# A nanobody against pyridoxamine 5'-phosphate oxidase

A leucine on a helix of pyridoxamine 5'-phosphate oxidase, from Gammaproteobacteria, meets two binding loops of the starting nanobody. Around it lies a mostly helical patch of nonpolar, polar and charged residues. All structures and outcomes here are computed predictions, untested by experiment.

Target sequence: MPKRMSISERESFLSEVQVGIVGIDEKKRSPRIVPLWYSFDPNIGITIIVKESSKKLKLLKLAMRFSICVQKATLPYKHVSVQGPIVDIRPCDDLIDLSKMVYRYMGDVAGTEYLNERSPEKSVVLVMKPEKWITADYT

Starting nanobody: QVQLAESGGGLVQPGGSLRLSCSASGGSSDIIGSGWYRQAPGKQRELVASIYSAKSPKTNYADSVKGRFTISRDNVEKRVYLEMNNLKPEDTAVYYCNAASYSTNYWGQGTQVTVSS

In silico complex, binder last:
């Protein structure tokens, strides 16, 4: 039987750089499942950034909640699944919002290159407040 | 823990120039970028200019200030500057300094720039 994570263990796991698998409700169909970059801060919640014109944003605004699962893909396996309401939706700012996400996943050098080379495009920040947790640690 | 202080605001005639300065104190070693934002009465706060901390820093400007404003950074003195030339009445706003770390944003208190004939 896997062990449940403590609060500090699950927060530490979410802080590691891993791709989040986001589940978004889609009425009369199976949920939309998409890999996304995310960030986590225990005082803010789970943050994702999506393009303003995307189908993902339309579905997220209709649902006003999402699920995210993060896993360790090598032994010993671990995963954290968390869901909750979206509590903030706002335009994405490259310095304030996007830069943090980019540097988290790409590091300083590759991240700066990415920010330097990207074409302007409108994105939206969404923040989810964690409400229900499901965790497993197979250590 | 980072404290930001802006200076250099004031009243200026159209066509004039100002230089804003933002100093940082405290634990600022993990700052990834800095920027200037402004907020005019009745409007939302908007980006004016930003600069990243990398070895080859990229600068970004709002379309409305390109060619007139220049952002720069002095890493020795831990200062960020905004040189504002050919100022226009629509540049009137409170200007805020931002410093971004990996986990949070730091803001200064703001400095008023008023462009009036």

Numbering runs sequentially along each chain, without an antibody scheme. The leucine is target L95, met by binder Y52 in the CDR2 loop and A100 in CDR3. Binder I32 in CDR1 rests on target S99 and Y103, while framework residues Y37 and W107 cover target I96. Each trial modifies the current lead, initially this nanobody, and is compared with it.

## CDR1 and CDR3 at the helical face

Trial 1. S34R replaces a CDR1 serine that grazes target L95. Is the change beneficial, detrimental or neutral?

Result: Neutral in the prediction, so it is not kept. The arginine also only grazes the leucine, and its charge apparently finds no partner.

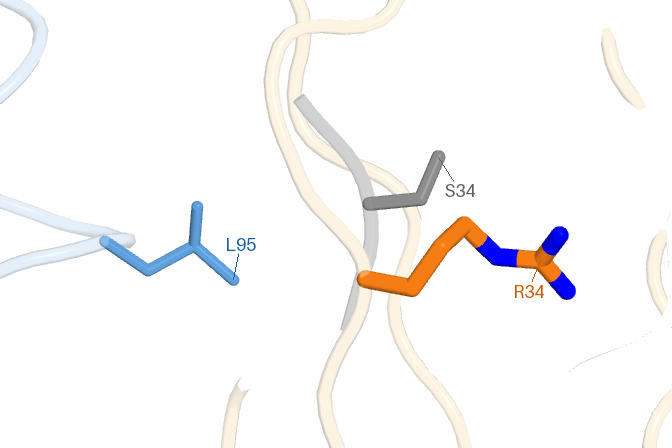
S34R beside target L95, with the old side chain gray, the new one orange and the target blue. Each close-up shows one of several predicted models, with close polar atoms joined by dashes; the text counts only contacts that most of the models share.

Trial 2. Y102R+T104D+N105S alters CDR3. Binder Y102 lies against target Y103 and hydrogen-bonds to target D108. Binder T104 skims target K100, while binder N105 hydrogen-bonds to that lysine and touches target I96. Does the binder attach better afterward?

Result: Yes, it is predicted to attach better, and this becomes the current lead. Binder R102 still meets target Y103 and forms a salt bridge with target D108. Binder D104 stays peripheral, and S105 keeps the hydrogen bond but leaves target I96. The charge pairing may help, though this trial cannot separate the changes.

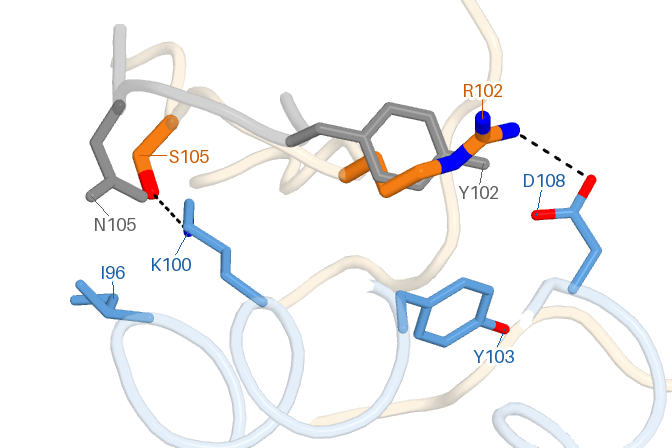
Y102R and N105S with target I96, K100, Y103 and D108.

Trial 3. R102Y restores tyrosine in place of the arginine contacting target Y103 and D108. What is it likely to do to binding?

Result: Likely diminish it, so arginine stays. Tyrosine retains target Y103 but cannot form the salt bridge. Elsewhere some packing is added, and binder Y52 loses a hydrogen bond to the backbone of target L95. This isolated reversal suggests that positive charge opposite target D108 is useful.

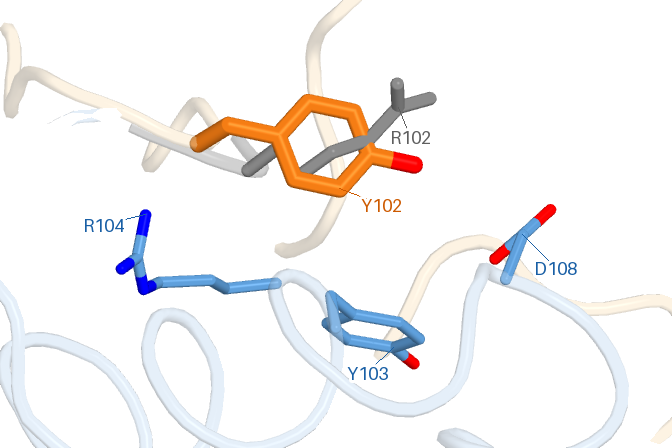
R102Y with target Y103, R104 and D108.

## CDR2 and the CDR1 glycines

Trial 4. K58T shortens a CDR2 lysine that rests on target N116, hydrogen-bonds to it through its own backbone, and also bonds to the backbone of target R118. Would you expect this to help engagement?

Result: No, it should hinder engagement, and lysine stays. Threonine adds hydrogen bonding to target N116 but loses R118. Lysine's reach or charge may matter more than the added bonds.

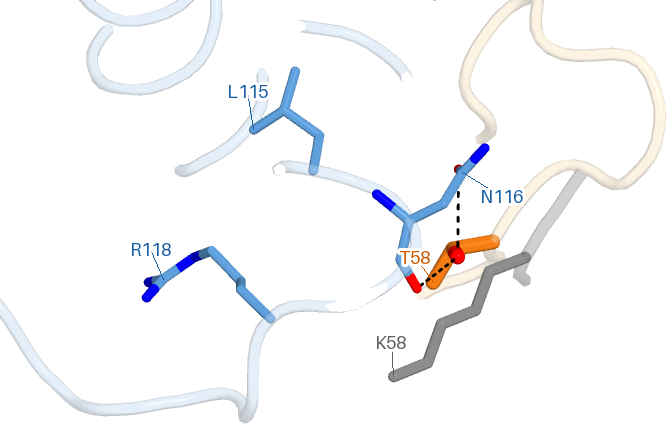
K58T with target L115, N116 and R118.

Trial 5. G33A+A54I+S103T changes CDR1, CDR2 and CDR3 respectively. The old contacts are all faint: glycine with target L95, alanine with target T112 and N116, and serine with target K100. Hypothetically, is binding worse or better?

Result: Far worse in the model, and the changes are dropped. The nanobody has no reliable placement, so new contacts cannot be read. Every replacement is larger, making crowding plausible, but none can be singled out.

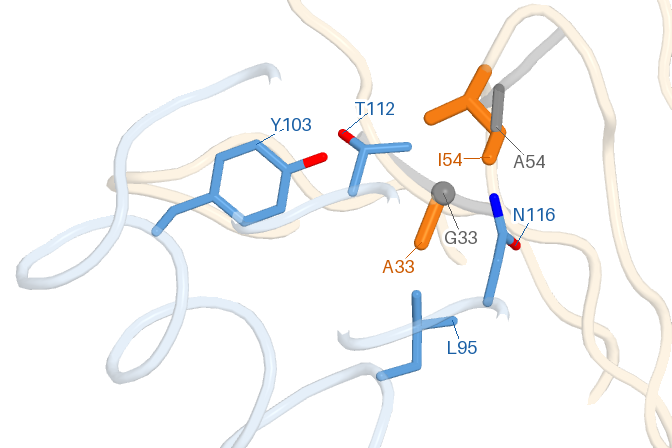
A54I and G33A laid onto the current lead's pose, with target L95, Y103, T112 and N116.

Trial 6. G35M+K58R+D104K replaces a CDR1 glycine grazing target L95, the lysine contacting target N116 and R118, and the aspartate skimming target K100. Which label fits: beneficial, detrimental or neutral?

Result: Strongly detrimental, as predicted, and the current lead stands. No dependable bound arrangement emerges. Methionine's bulk or a new positive charge near target K100 could contribute, but the cause is unresolved.

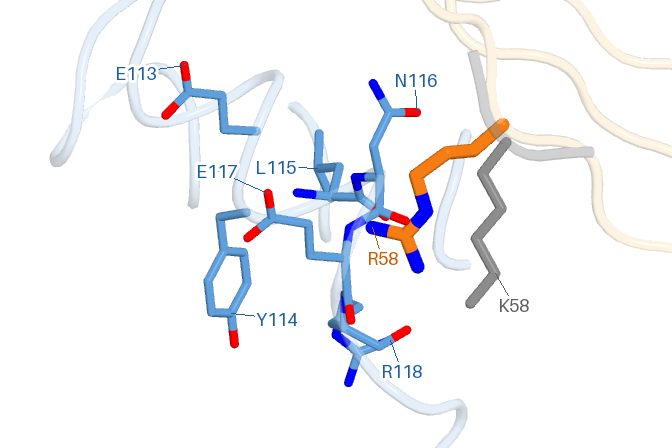
K58R laid onto the current lead's pose, with target E113 through R118.

Trial 7. G33Y puts an aromatic ring on the CDR1 glycine that lightly touches target L95. Could you say whether the binder now attaches better?

Result: No, it is predicted to attach far less well, so glycine stays. The model cannot place this variant with confidence. Glycine fits tight spaces and permits unusual backbone angles, and the loop may need either property.

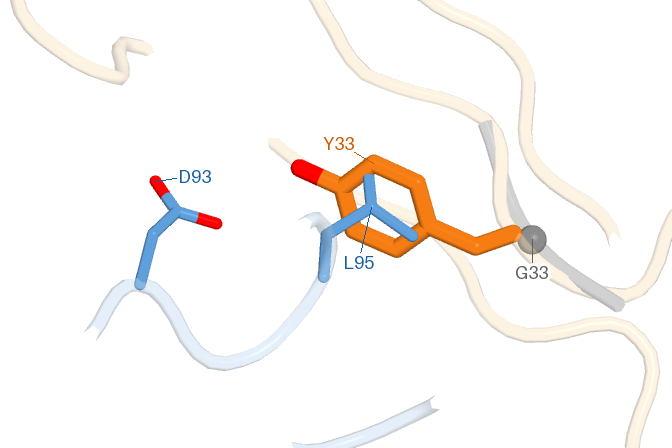
G33Y laid onto the current lead's pose, with target D93 and L95.

## CDR3 beside target K100

Trial 8. S101T adds a methyl group to a CDR3 serine that scarcely reaches target K100. What is the likely effect on binding?

Result: It likely enhances binding greatly, and this becomes the current lead. Threonine itself still scarcely reaches the target. Binder Y52 and A54 now settle against target N116, and the backbone of binder D104 bonds to target K100. Contacts from binder I32, Y52 and K58 to target S99, D94 and R118, respectively, disappear. Threonine's own contacts do not explain the gain; its branched side chain may reshape the loop and reseat the binder.

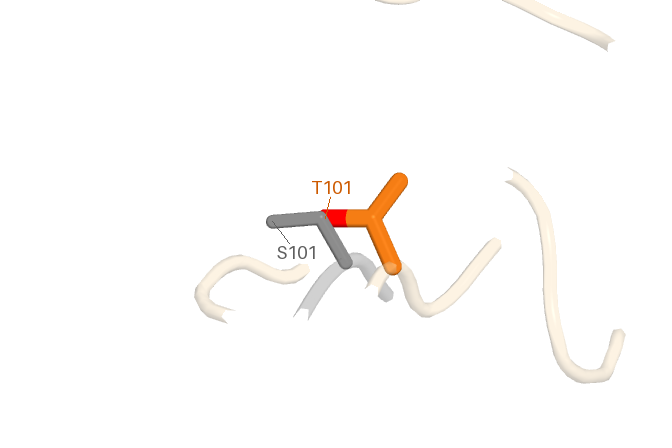
S101T, with no target residue close enough to be drawn.

Trial 9. D104S removes the charge from a CDR3 residue whose backbone hydrogen-bonds to target K100. Should this help the binder engage?

Result: No, predicted engagement seems unaffected, and aspartate is retained. Serine makes the same backbone bond, which suggests that the negative charge is dispensable.

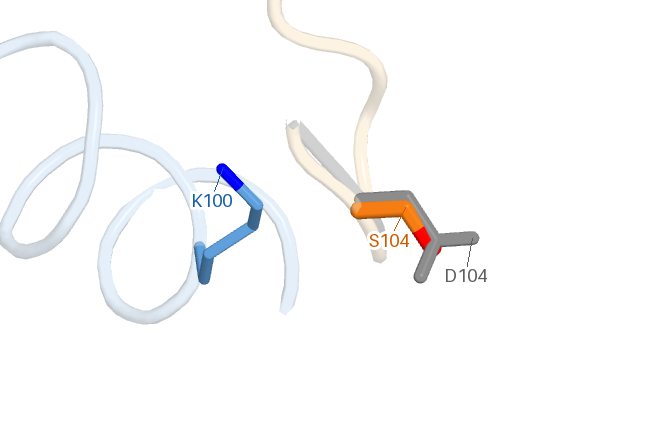
D104S beside target K100.

Trial 10. S56D+A100V+D104S alters CDR2 and CDR3. Binder S56 and D104 make backbone hydrogen bonds to target N116 and K100 respectively, and binder A100 sits against target L95. Would binding be worse or better?

Result: Worse, by prediction, so none is kept. Valine touches target L95, I96 and K100, but both backbone bonds vanish, as does packing on target N116 and that of binder R102 on target Y103. Since D104S alone is neutral, suspicion falls on valine's bulk or the new aspartate.

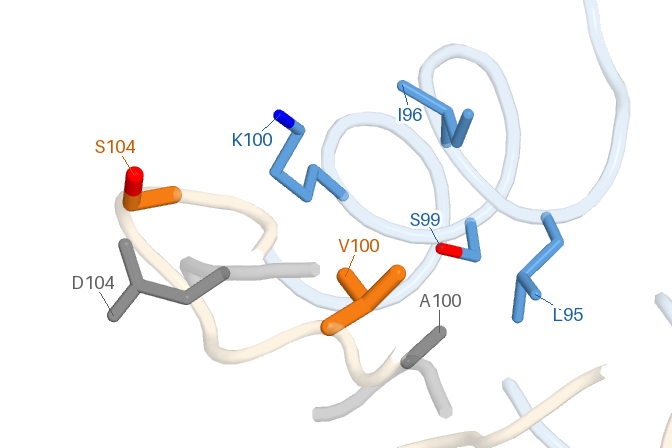
A100V and D104S with target L95, I96, S99 and K100.

## Around target L95 and N116

Trial 11. S34V+Y52V+S56E replaces the serine grazing target L95, the tyrosine spanning target L95, L115 and N116, and the serine bonded to target N116. Is this beneficial, detrimental or neutral?

Result: Strongly detrimental in the model, and it is discarded. All three new residues make only glancing contact, and binder A54, K58 and D104 lose contacts too. Valine probably cannot span the leucines as the ring does, though that change is not isolated.

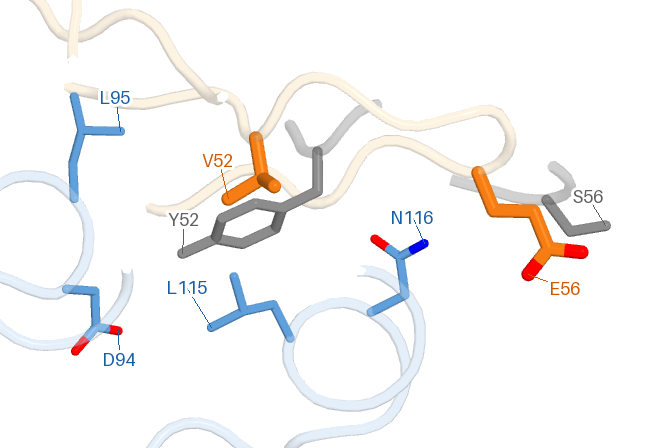
Y52V and S56E with target D94, L95, L115 and N116.

Trial 12. S53G removes the side chain of a CDR2 serine that brushes target T112. Does the binder attach better than before?

Result: No, it is expected to attach far less well, so serine stays. Glycine brushes target Y103 and T112, while binder Y52 comes away from target L95 and N116, and binder A54 also leaves N116. Added flexibility may unsettle the loop that positions these neighbors.

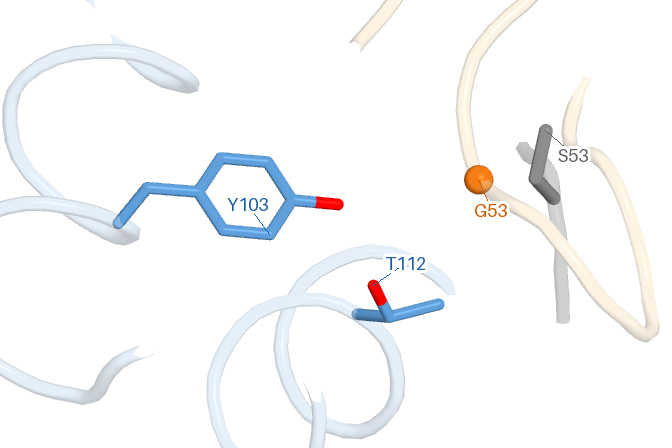
S53G with target Y103 and T112.

Trial 13. A100D makes the CDR3 alanine resting on target L95 acidic. What is that likely to do to binding?

Result: Likely diminish it sharply, and alanine stays. No trustworthy placement remains. Burying a carboxylate against leucine would strip away its water without supplying a polar partner, a plausible cause.

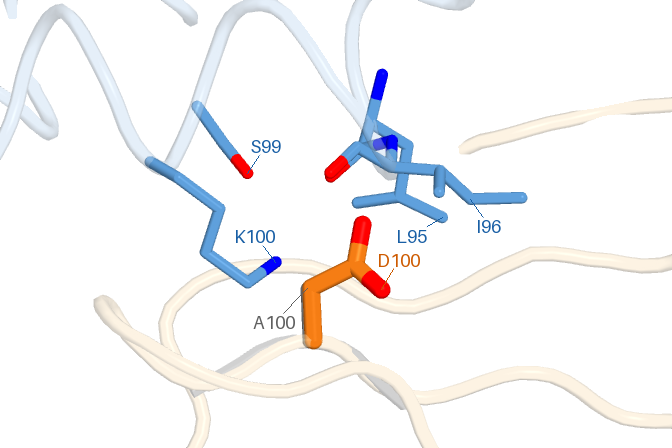
A100D laid onto the current lead's pose, with target L95, I96, S99 and K100.

Trial 14. A54I, now alone, enlarges the CDR2 alanine lying against target N116. Would you expect it to help engagement?

Result: No, it should hinder engagement severely, and it is dropped. Isoleucine meets target T112 instead, and binder Y52, S56 and K58 lose contacts with target N116. The extra bulk probably props the loop away from that asparagine.

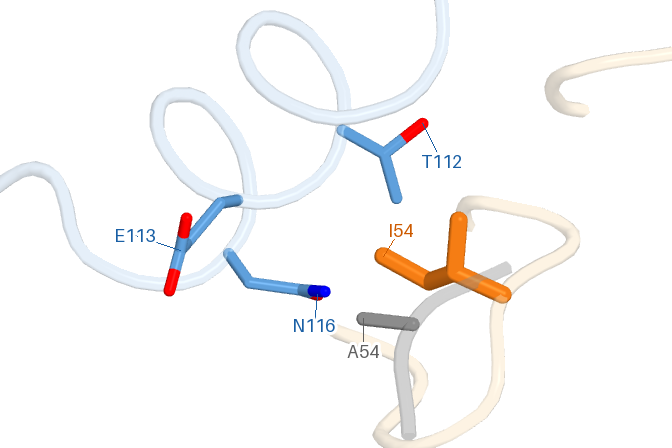
A54I with target T112, E113 and N116.

## The CDR3 edge and CDR1

Trial 15. S103Y places a ring on a CDR3 serine that skims target K100. Hypothetically, does this make binding worse or better?

Result: Neither, according to the prediction, so serine is retained. The binder's new tyrosine also only skims the lysine, and presumably has room outside the interface.

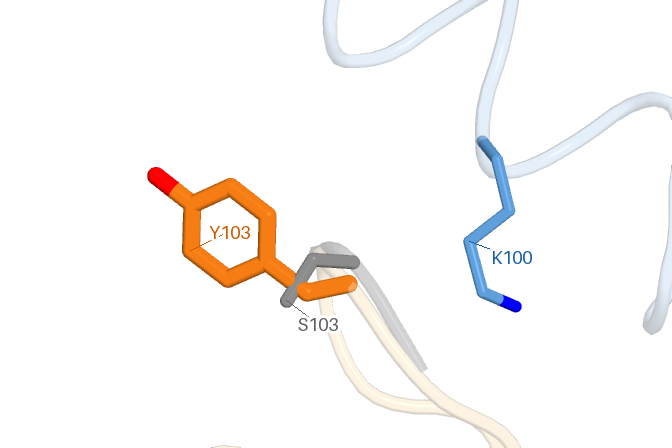
Binder S103Y beside target K100.

Trial 16. G33L introduces leucine at the CDR1 glycine that grazes target L95. Would you label it beneficial, detrimental or neutral?

Result: Strongly detrimental, as computed, and glycine stays. The bound arrangement is again uncertain. Leucine fares like tyrosine despite the nonpolar neighbor, pointing to a limit on space or backbone shape.

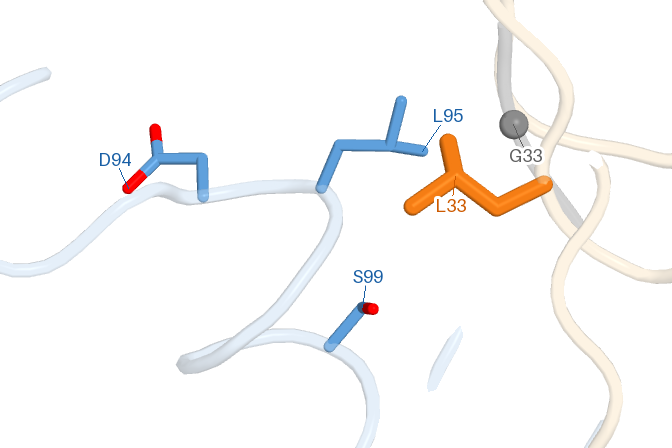
G33L laid onto the current lead's pose, with target D94, L95 and S99.

Trial 17. G33A+R102Y+D104S replaces that same glycine, the arginine contacting target Y103 and D108, and the aspartate bonded to target K100. Does the binder attach better afterward?

Result: No, it is predicted to attach far less well, and the current lead stands. Its placement is too uncertain to show contacts. R102Y is already unfavorable alone, and alanine may add strain in CDR1, although G33A is never tried separately.

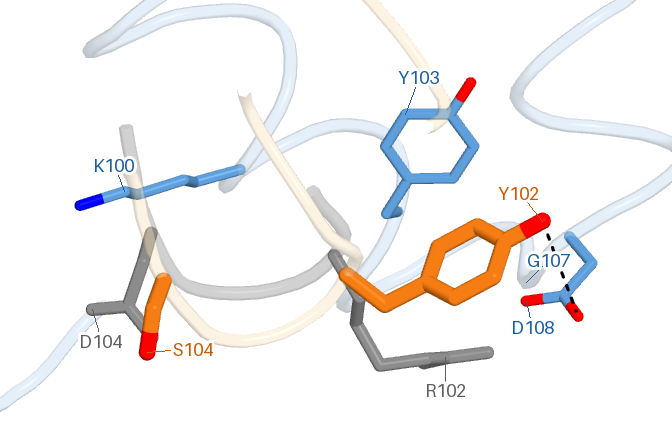
R102Y and D104S laid onto the current lead's pose, with target K100, Y103, G107 and D108.

## The whole interface

The best design comes from trial 8 and carries S101T+Y102R+T104D+N105S. It is predicted to bind far better than the starting nanobody, with moderate confidence in the modelled interface.

Final nanobody: QVQLAESGGGLVQPGGSLRLSCSASGGSSDIIGSGWYRQAPGKQRELVASIYSAKSPKTNYADSVKGRFTISRDNVEKRVYLEMNNLKPEDTAVYYCNAATRSDSYWGQGTQVTVSS

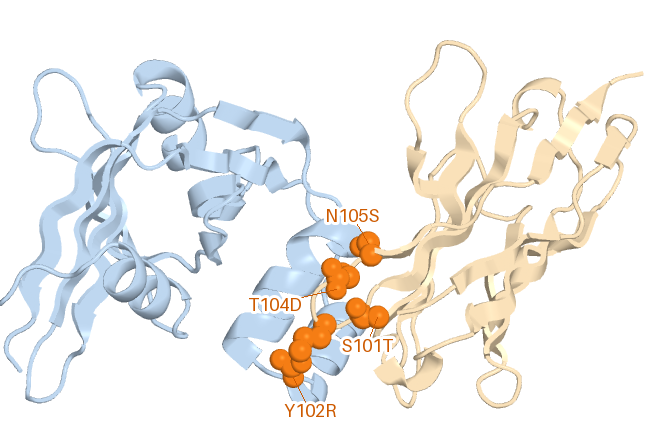
The final complex, with the target pale blue, the binder pale orange and the side chains that differ from the start as orange spheres.

The predictions favor nonpolar cover for target L95 and I96, supplied by binder aromatics Y37, Y52 and W107 and the small A100. In CDR3 they favor threonine at 101 and arginine at 102, whose charge complements target D108. Binder S105 and the backbone at 104 hydrogen-bond to target K100. Near target N116, they favor a CDR2 that keeps serine at 53, a small alanine at 54 and lysine at 58, with backbone bonds from 56 and 58.

Binder positions 34, 103 and 104 tolerate the single changes tried. The predictions argue against bulk at binder positions 33 and 54, glycine at 53, negative charge at 100, and giving up the positive charge at 102.